How can a small protein grip a helical surface where greasy side chains lie among charged ones? It has to cover the former without stranding the latter away from water. Here that surface belongs to a HEAT repeat domain-containing protein from Pseudomonas, and the binder is a 65-residue minibinder. All structures and binding effects below are computed, not measured.

Target sequence: MESKSDAHVVAALISIGLNEKDSQWAEKACLLLLESERKSIVTAALEALVQLARDHGKLDRNRVMPVLNSVKRRFPSLTSTVAATLDEMAMAA

Starting binder: MSRREKEEFADALLDILEESQDPGSEEAIEELVDEAPDPELKSMLRGALEEYRRFRRKYRRRRRR

Predicted starting complex, target first:
């Protein structure tokens, strides 16, 4: 049941990343979800940020960078995923 | 977003608030709600915030008595 709940949150994050036209709002939503204590939610939020960078180009680096650094500290196993997110942001800039 | 996806998103934000109990997180979510582009989503997020605030008052009220 609880893993099912996490899957629904992941689906919502992916939908935000693919469908939301207000990229600033979608970015803020993803950044809030990156503060989750659940690794699966954080992983999905990183993937949503990648999709936002691909679809809309420009993320607010001043807002995103501190949160990504926090994710690396809280979840060292996600360091390569964070690096991929940063690469997508740099290519969009 | 579908109605179901909006509900799940609101529930996820409520869970984050309940876990953190951080005033900074509440302020950030309040800003997100104010800026929400969809009226249905905004309504659901406001409901989640109200539920969190009701939870917080109940928890602190127990301490007073």
């Amino acid at each position: 049941m609880e893993s099912k709940s996490d899957a629904h949150v992941v689906a919502a994050l992916i939908s935000i990343g693919l469908n939301e036209k207000d990229s600033q709002w979608a970015e803020k939503a993803c950044l809030l979800l990156l503060e989750s204590e659940r690794k699966s939610i954080v992983t999905a939020a990183l993937e949503a940020l990648v999709q936002l960078a691909r679809d809309h180009g420009k993320l607010d680096r001043n807002r995103v960078m501190p949160v990504l650094n926090s994710v690396k500290r809280r979840f060292p196993s996600l360091t390569s995923t964070v690096a991929a997110t940063l690469d997508e942001m740099a290519m969009a800039a | 977003m579908s109605r179901r996806e909006k509900e799940e998103f609101a529930d996820a934000l409520l869970d984050i608030l309940e876990e953190s109990q951080d005033p900074g997180s509440e302020e950030a979510i309040e800003e997100l709600v104010d800026e929400a582009p969809d009226p249905e989503l905004k309504s659901m997020l406001r409901g989640a915030l109200e539920e969190y605030r009701r939870f917080r008052r109940k928890y602190r009220r127990r301490r007073r008595r």

Every replacement is made in the binder, on the current lead, meaning the best design so far.

Problem: Would Ala12 to Leu with Ala28 to Arg be worth keeping?

Solution: Yes, predicted binding improves. In the binder's first helix, Ala12 touches target Val9, whereas the longer leucine reaches target Leu33 and Ile41. In the second helix, position 28 trades contact with target Leu32 for a salt bridge to target Glu35, which also gains a hydrogen bond from binder Ser25. Either replacement could be responsible, and both carry forward.

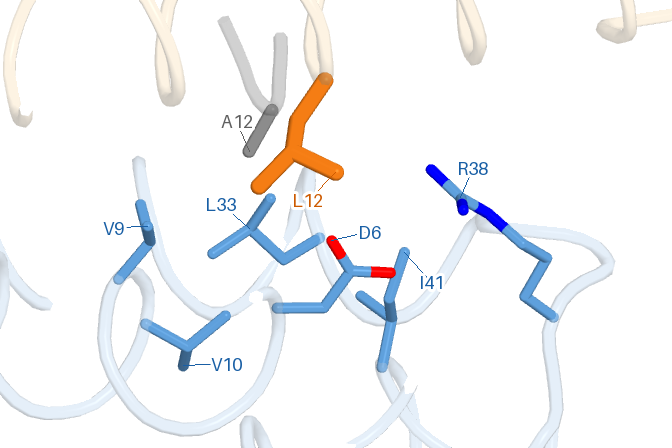
Ala12 to Leu near target Val9, Leu33 and Ile41, with the old side chain gray, the new one orange and target residues blue. Each close-up shows one of several predicted models, with close polar atoms joined by dashes; the text counts only contacts that most of the models share.

Problem: How should a mutant with Met1 to Trp and Glu19 to Lys rank against the current lead?

Solution: Below it in predicted binding. Terminal Met1 lies against target Leu13 and Ile16; tryptophan leaves the former for target Ala12, hydrogen bonding to its backbone. Lys19 removes a like-charge pairing with target Glu37 but forms no salt bridge, and binder Ser25 loses its hydrogen bond. The contacts do not single out a cause.

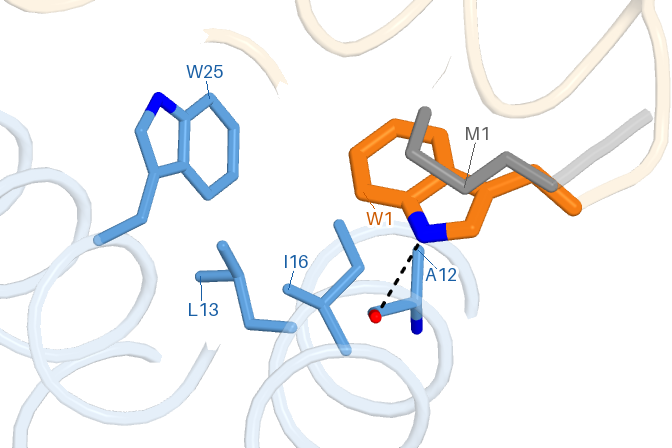
Met1 to Trp beside target Ala12, Leu13 and Ile16.

Problem: Which direction does binding move with Ser20 to Pro and Ala36 to Tyr?

Solution: Sharply downward in the prediction, with no reliable bound arrangement. Both are loop positions: Ser20 grazes target Glu35, and Ala36 rests on target Trp25. Proline may constrain the backbone, or tyrosine may crowd the tryptophan.

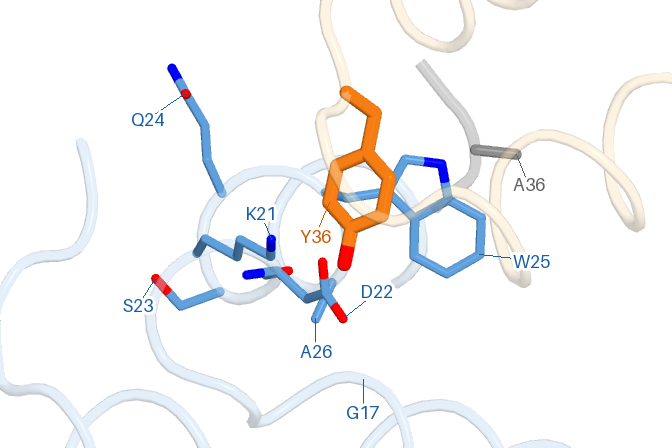
Ala36 to Tyr, overlaid on the current lead's pose, near target Asp22 and Trp25.

Problem: What is the predicted binding consequence of Ile16 to Val with Glu50 to Arg?

Solution: None. The shorter valine keeps target Ser36 but loses target Leu33, as does binder Leu12, at little apparent cost. Position 50, in the third helix, has no lasting target contact either way. Neither replacement is kept.

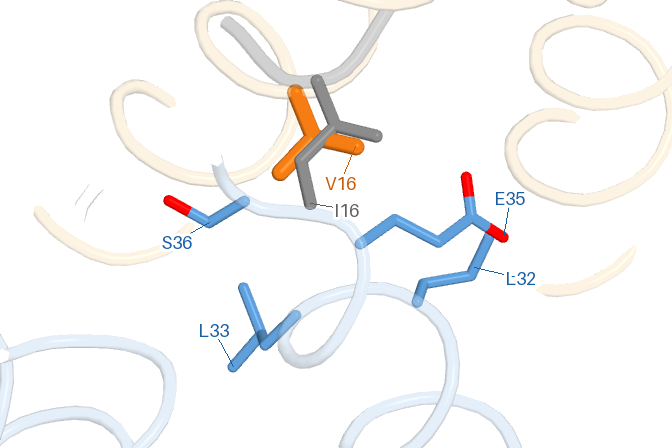
Ile16 to Val near target Leu33 and Ser36.

Problem: Would Phe55 to Tyr be worth adopting?

Solution: Not especially; modelled binding barely changes. Neither ring engages the target steadily from this third-helix position, so the added hydroxyl presumably has no partner there. The current lead stays.

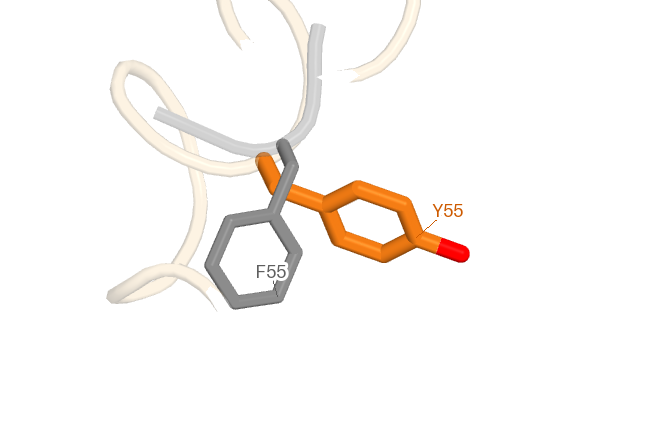
Phe55 to Tyr, with no target residue close enough to draw.

Problem: Where does a mutant with Leu12 to Met and Ser25 to Ile rank?

Solution: Above the current lead in predicted binding, so both carry forward. Flexible methionine retains target Leu33 and Ile41 while adding target Asp6 and Val9. In the second helix, Ile25 gives up serine's hydrogen bond and only brushes target Leu32 and Glu35, while binder Leu13 and Arg28 gain contact with that leucine. Broader nonpolar coverage is a plausible explanation.

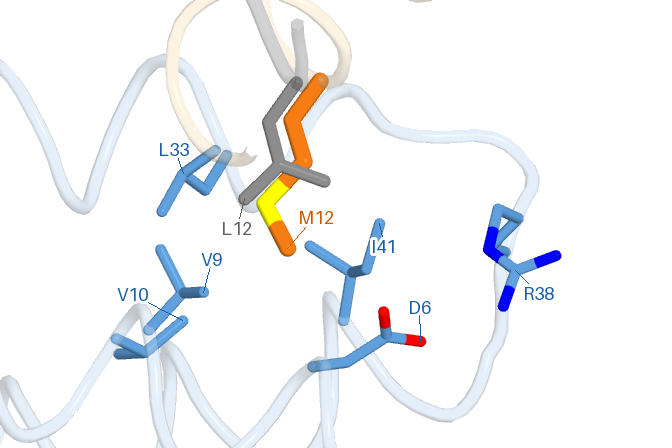
Leu12 to Met among target Asp6, Val9, Leu33 and Ile41.

Problem: Which way does binding go with Glu5 to Ser and Phe9 to Tyr?

Solution: Steeply downward, by computation, and the mutant cannot be placed with confidence. In the first helix, Glu5 hydrogen bonds to target His8, while Phe9 sits among target Val9, Leu13, Trp25 and Leu33. Burying a hydroxyl there could be costly, as could shortening the glutamate.

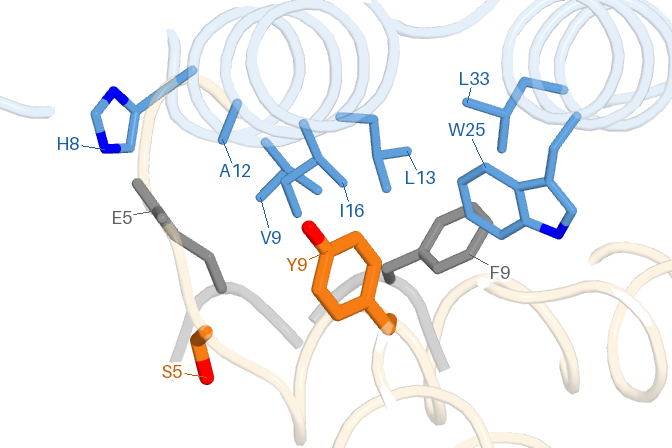
Phe9 to Tyr and Glu5 to Ser, overlaid on the current lead's pose, near target His8, Leu13 and Trp25.

Problem: What word describes the expected binding effect of Phe9 to Met with Glu35 to Val?

Solution: Decline, and a large one, leaving no dependable pose. The binder gives up both the aromatic ring beside target Trp25 and the second-helix carboxylate that pairs with target Lys28. Either loss might matter.

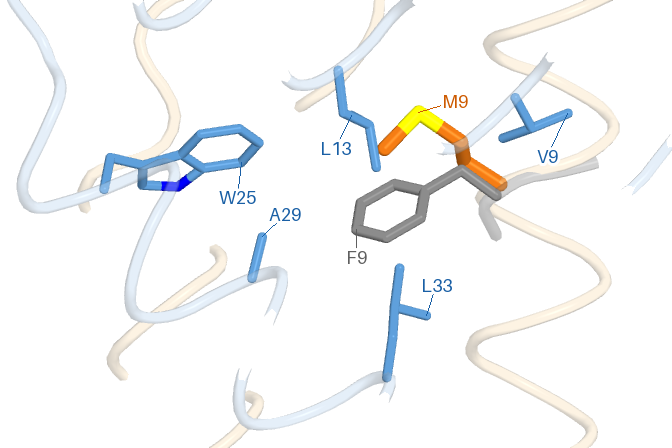
Phe9 to Met, overlaid on the current lead's pose, near target Leu13, Trp25 and Leu33.

Problem: Are Leu32 to Gln and Ala36 to Val worth keeping together?

Solution: No, predicted binding falls greatly. Binder Leu32 normally lies against target Trp25, Lys28, Ala29 and Leu32, with a backbone hydrogen bond to the tryptophan. The mutant docks differently, with Gln32 on target Ala12 and Leu13, and position 36 moving from target Trp25 to Val9. A polar amide may suit the original greasy site poorly, though valine could contribute.

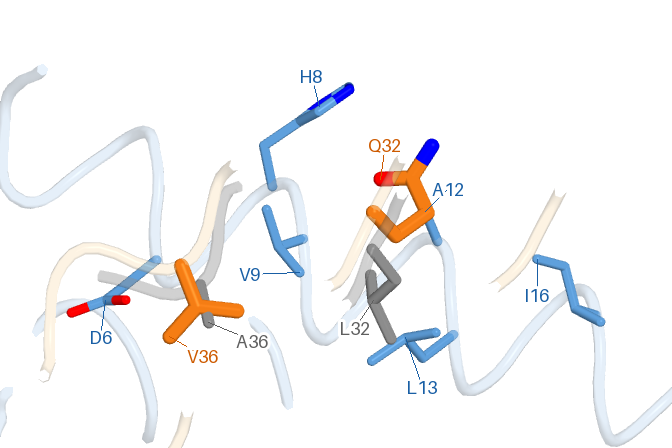
Leu32 to Gln and Ala36 to Val near target Val9, Ala12 and Leu13, with the current lead overlaid on the mutant's pose.

Problem: How does Ile29 to Ala with Glu35 to Lys compare with the current lead?

Solution: It ranks far below in modelled binding, without a trustworthy pose. Alanine trims a second-helix side chain that covers target Leu32, while lysine puts a positive charge where glutamate pairs with target Lys28. Lost packing and repulsion are both plausible.

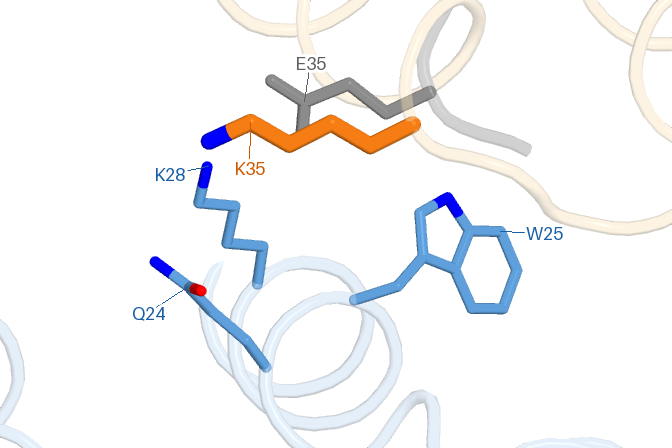
Glu35 to Lys, overlaid on the current lead's pose, near target Trp25 and Lys28.

Problem: Which direction does binding move with Glu19 to Asp?

Solution: Upward in the prediction, and Asp19 joins the current lead. Both side chains touch target Glu37 from the first helix, but aspartate no longer holds its negative charge close to the target's. Reduced repulsion probably helps, as may a salt bridge gained between binder Glu31 and target Lys28.

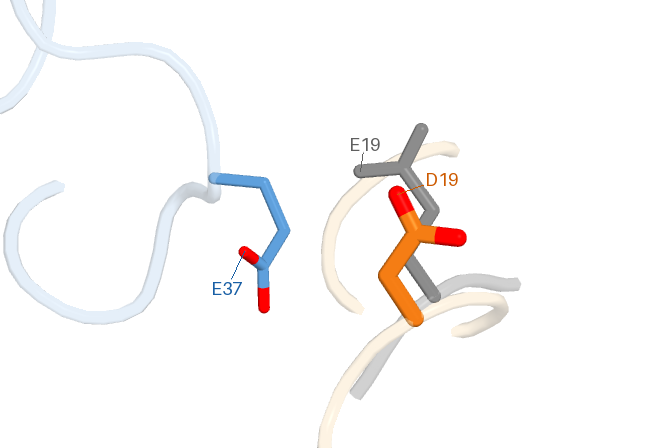
Glu19 to Asp beside target Glu37.

Problem: What does Met12 to Leu mean for predicted binding?

Solution: Decline. Leucine holds target Leu33 and Ile41 but lets go of target Asp6 and Val9. This reversal isolates position 12, suggesting that methionine's longer, unbranched chain spans the site better.

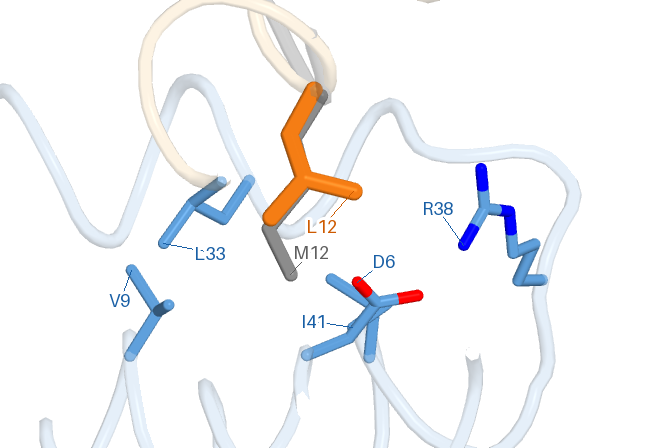
Met12 to Leu among target Asp6, Val9, Leu33 and Ile41.

Problem: If Glu8 to Ile were adopted, would it be worth keeping?

Solution: No, computed binding drops steeply. Both first-helix side chains touch target Val9, but isoleucine cannot make glutamate's hydrogen bond to target Ser5. Binder Met12 also shifts from target Asp6 and Val9 to Val10, and binder Met1 loses target Ala12. The polar contact may help align this helix.

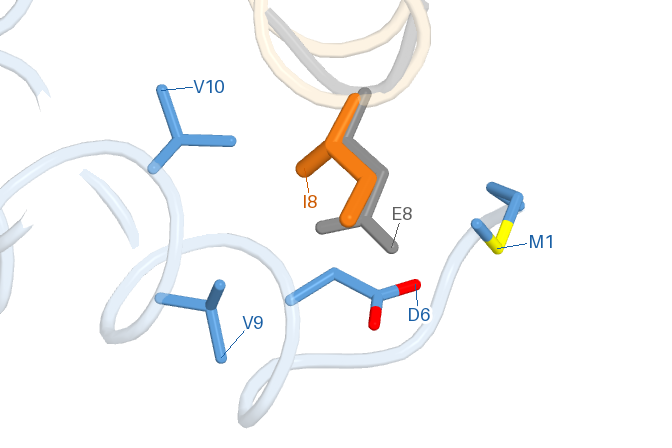
Glu8 to Ile near target Asp6, Val9 and Val10, with the current lead overlaid on the mutant's pose.

Problem: How should the Leu13 to Val mutant be ranked?

Solution: Below the current lead in expected binding. Valine still touches target Leu32 from the first helix, and binder Ile16 joins it, but binder Arg28 and Leu32 lose that contact. The shorter, branched side chain seems to disturb packing shared between the helices.

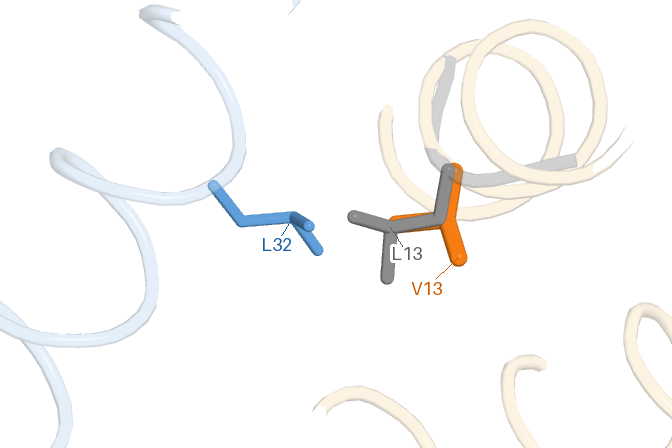
Leu13 to Val beside target Leu32.

Problem: Which way does Ala36 to Ile move binding?

Solution: Downward, as modelled. The loop residue still meets target Trp25, but binder Ile16 loses target Glu35, and binder Glu31 loses its salt bridge to target Lys28. Extra bulk may nudge the binder out of position.

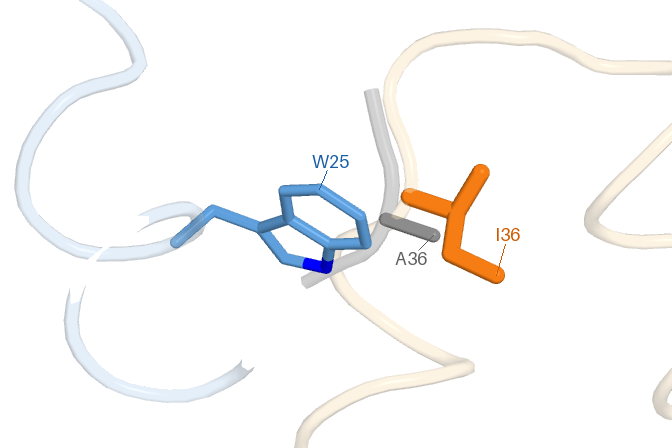
Ala36 to Ile beside target Trp25.

Problem: What word sums up the binding effect of Met12 to Leu with Ile25 to Lys?

Solution: Decline, predicted to be large. Leu12 loses target Asp6, and position 25 exchanges packing against target Leu32 for a salt bridge to target Glu35. Binder Glu8 releases target Ser5 and Val9, and binder Met1 releases target Leu13. Since Leu12 alone costs less, lysine appears to add harm despite its salt bridge.

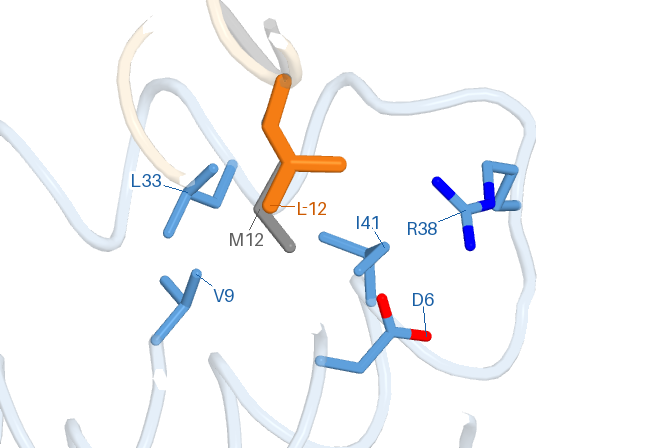
Met12 to Leu near target Asp6, Val9, Leu33 and Ile41.

Problem: Would Phe9 to Leu with Ile25 to Lys be worth adopting?

Solution: No, predicted binding declines. Leu9 keeps target Leu33 and gains target Val9, but misses target Leu13 and Trp25. Lys25 leaves target Leu32 to touch target Glu35, and binder Met1 again loses target Leu13. Thinner nonpolar coverage may be responsible, though the replacements cannot be separated.

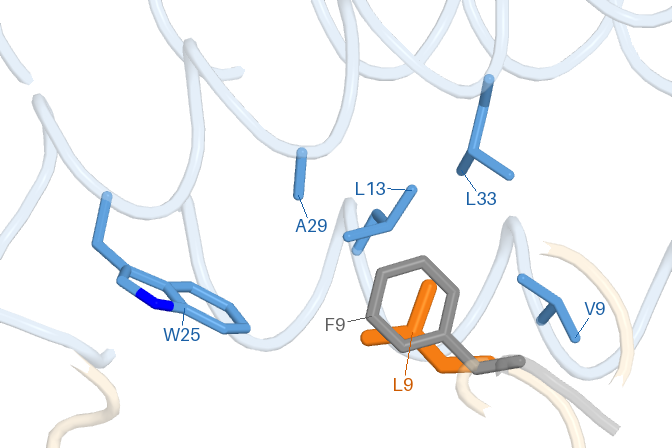
Phe9 to Leu among target Val9, Leu13, Trp25 and Leu33.

Problem: Where does Leu32 to Tyr stand against the current lead?

Solution: Far below it in predicted binding. Tyrosine preserves the backbone hydrogen bond to target Trp25 and touches target Lys28 and Leu32, but no longer packs against target Trp25 or Ala29. Binder Leu13, Ile16 and Glu31 also lose contacts. The large, polar-tipped ring apparently fits less well than leucine.

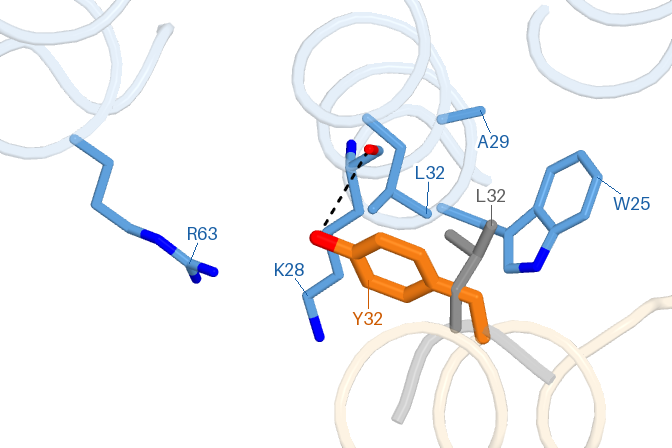
Leu32 to Tyr near target Trp25, Lys28, Ala29 and Leu32.

The best design overall carries Ala12 to Met, Glu19 to Asp, Ser25 to Ile and Ala28 to Arg. Its interface is confidently modelled, and its predicted binding is far better than the starting binder's.

Final binder: MSRREKEEFADMLLDILEDSQDPGIEERIEELVDEAPDPELKSMLRGALEEYRRFRRKYRRRRRR

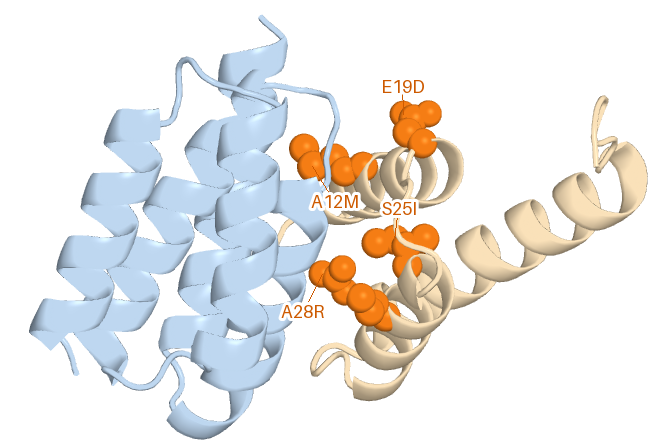
The whole final complex, with the target pale blue, the binder pale orange and side chains that differ from the start as orange spheres.

The predictions favor a closely fitted nonpolar core: phenylalanine at binder position 9 and leucine at 32 against target Trp25, and methionine at 12 reaching from target Val9 to Ile41. Binder Leu13, Ile25 and Ile29 cover target Leu32, while a small alanine suits position 36. Around this core, the favored design sets binder Glu8 beside target Ser5, binder Glu31 and Glu35 opposite target Lys28, binder Arg28 opposite target Glu35, and the short binder Asp19 beside target Glu37.

The same predictions discourage extra bulk at binder positions 32 and 36, shorter side chains at 12 and 13, and loss of the hydrogen bond at 8. They also argue against lysine at 25 and against replacing binder Phe9 or Glu35, although that evidence comes only from paired replacements.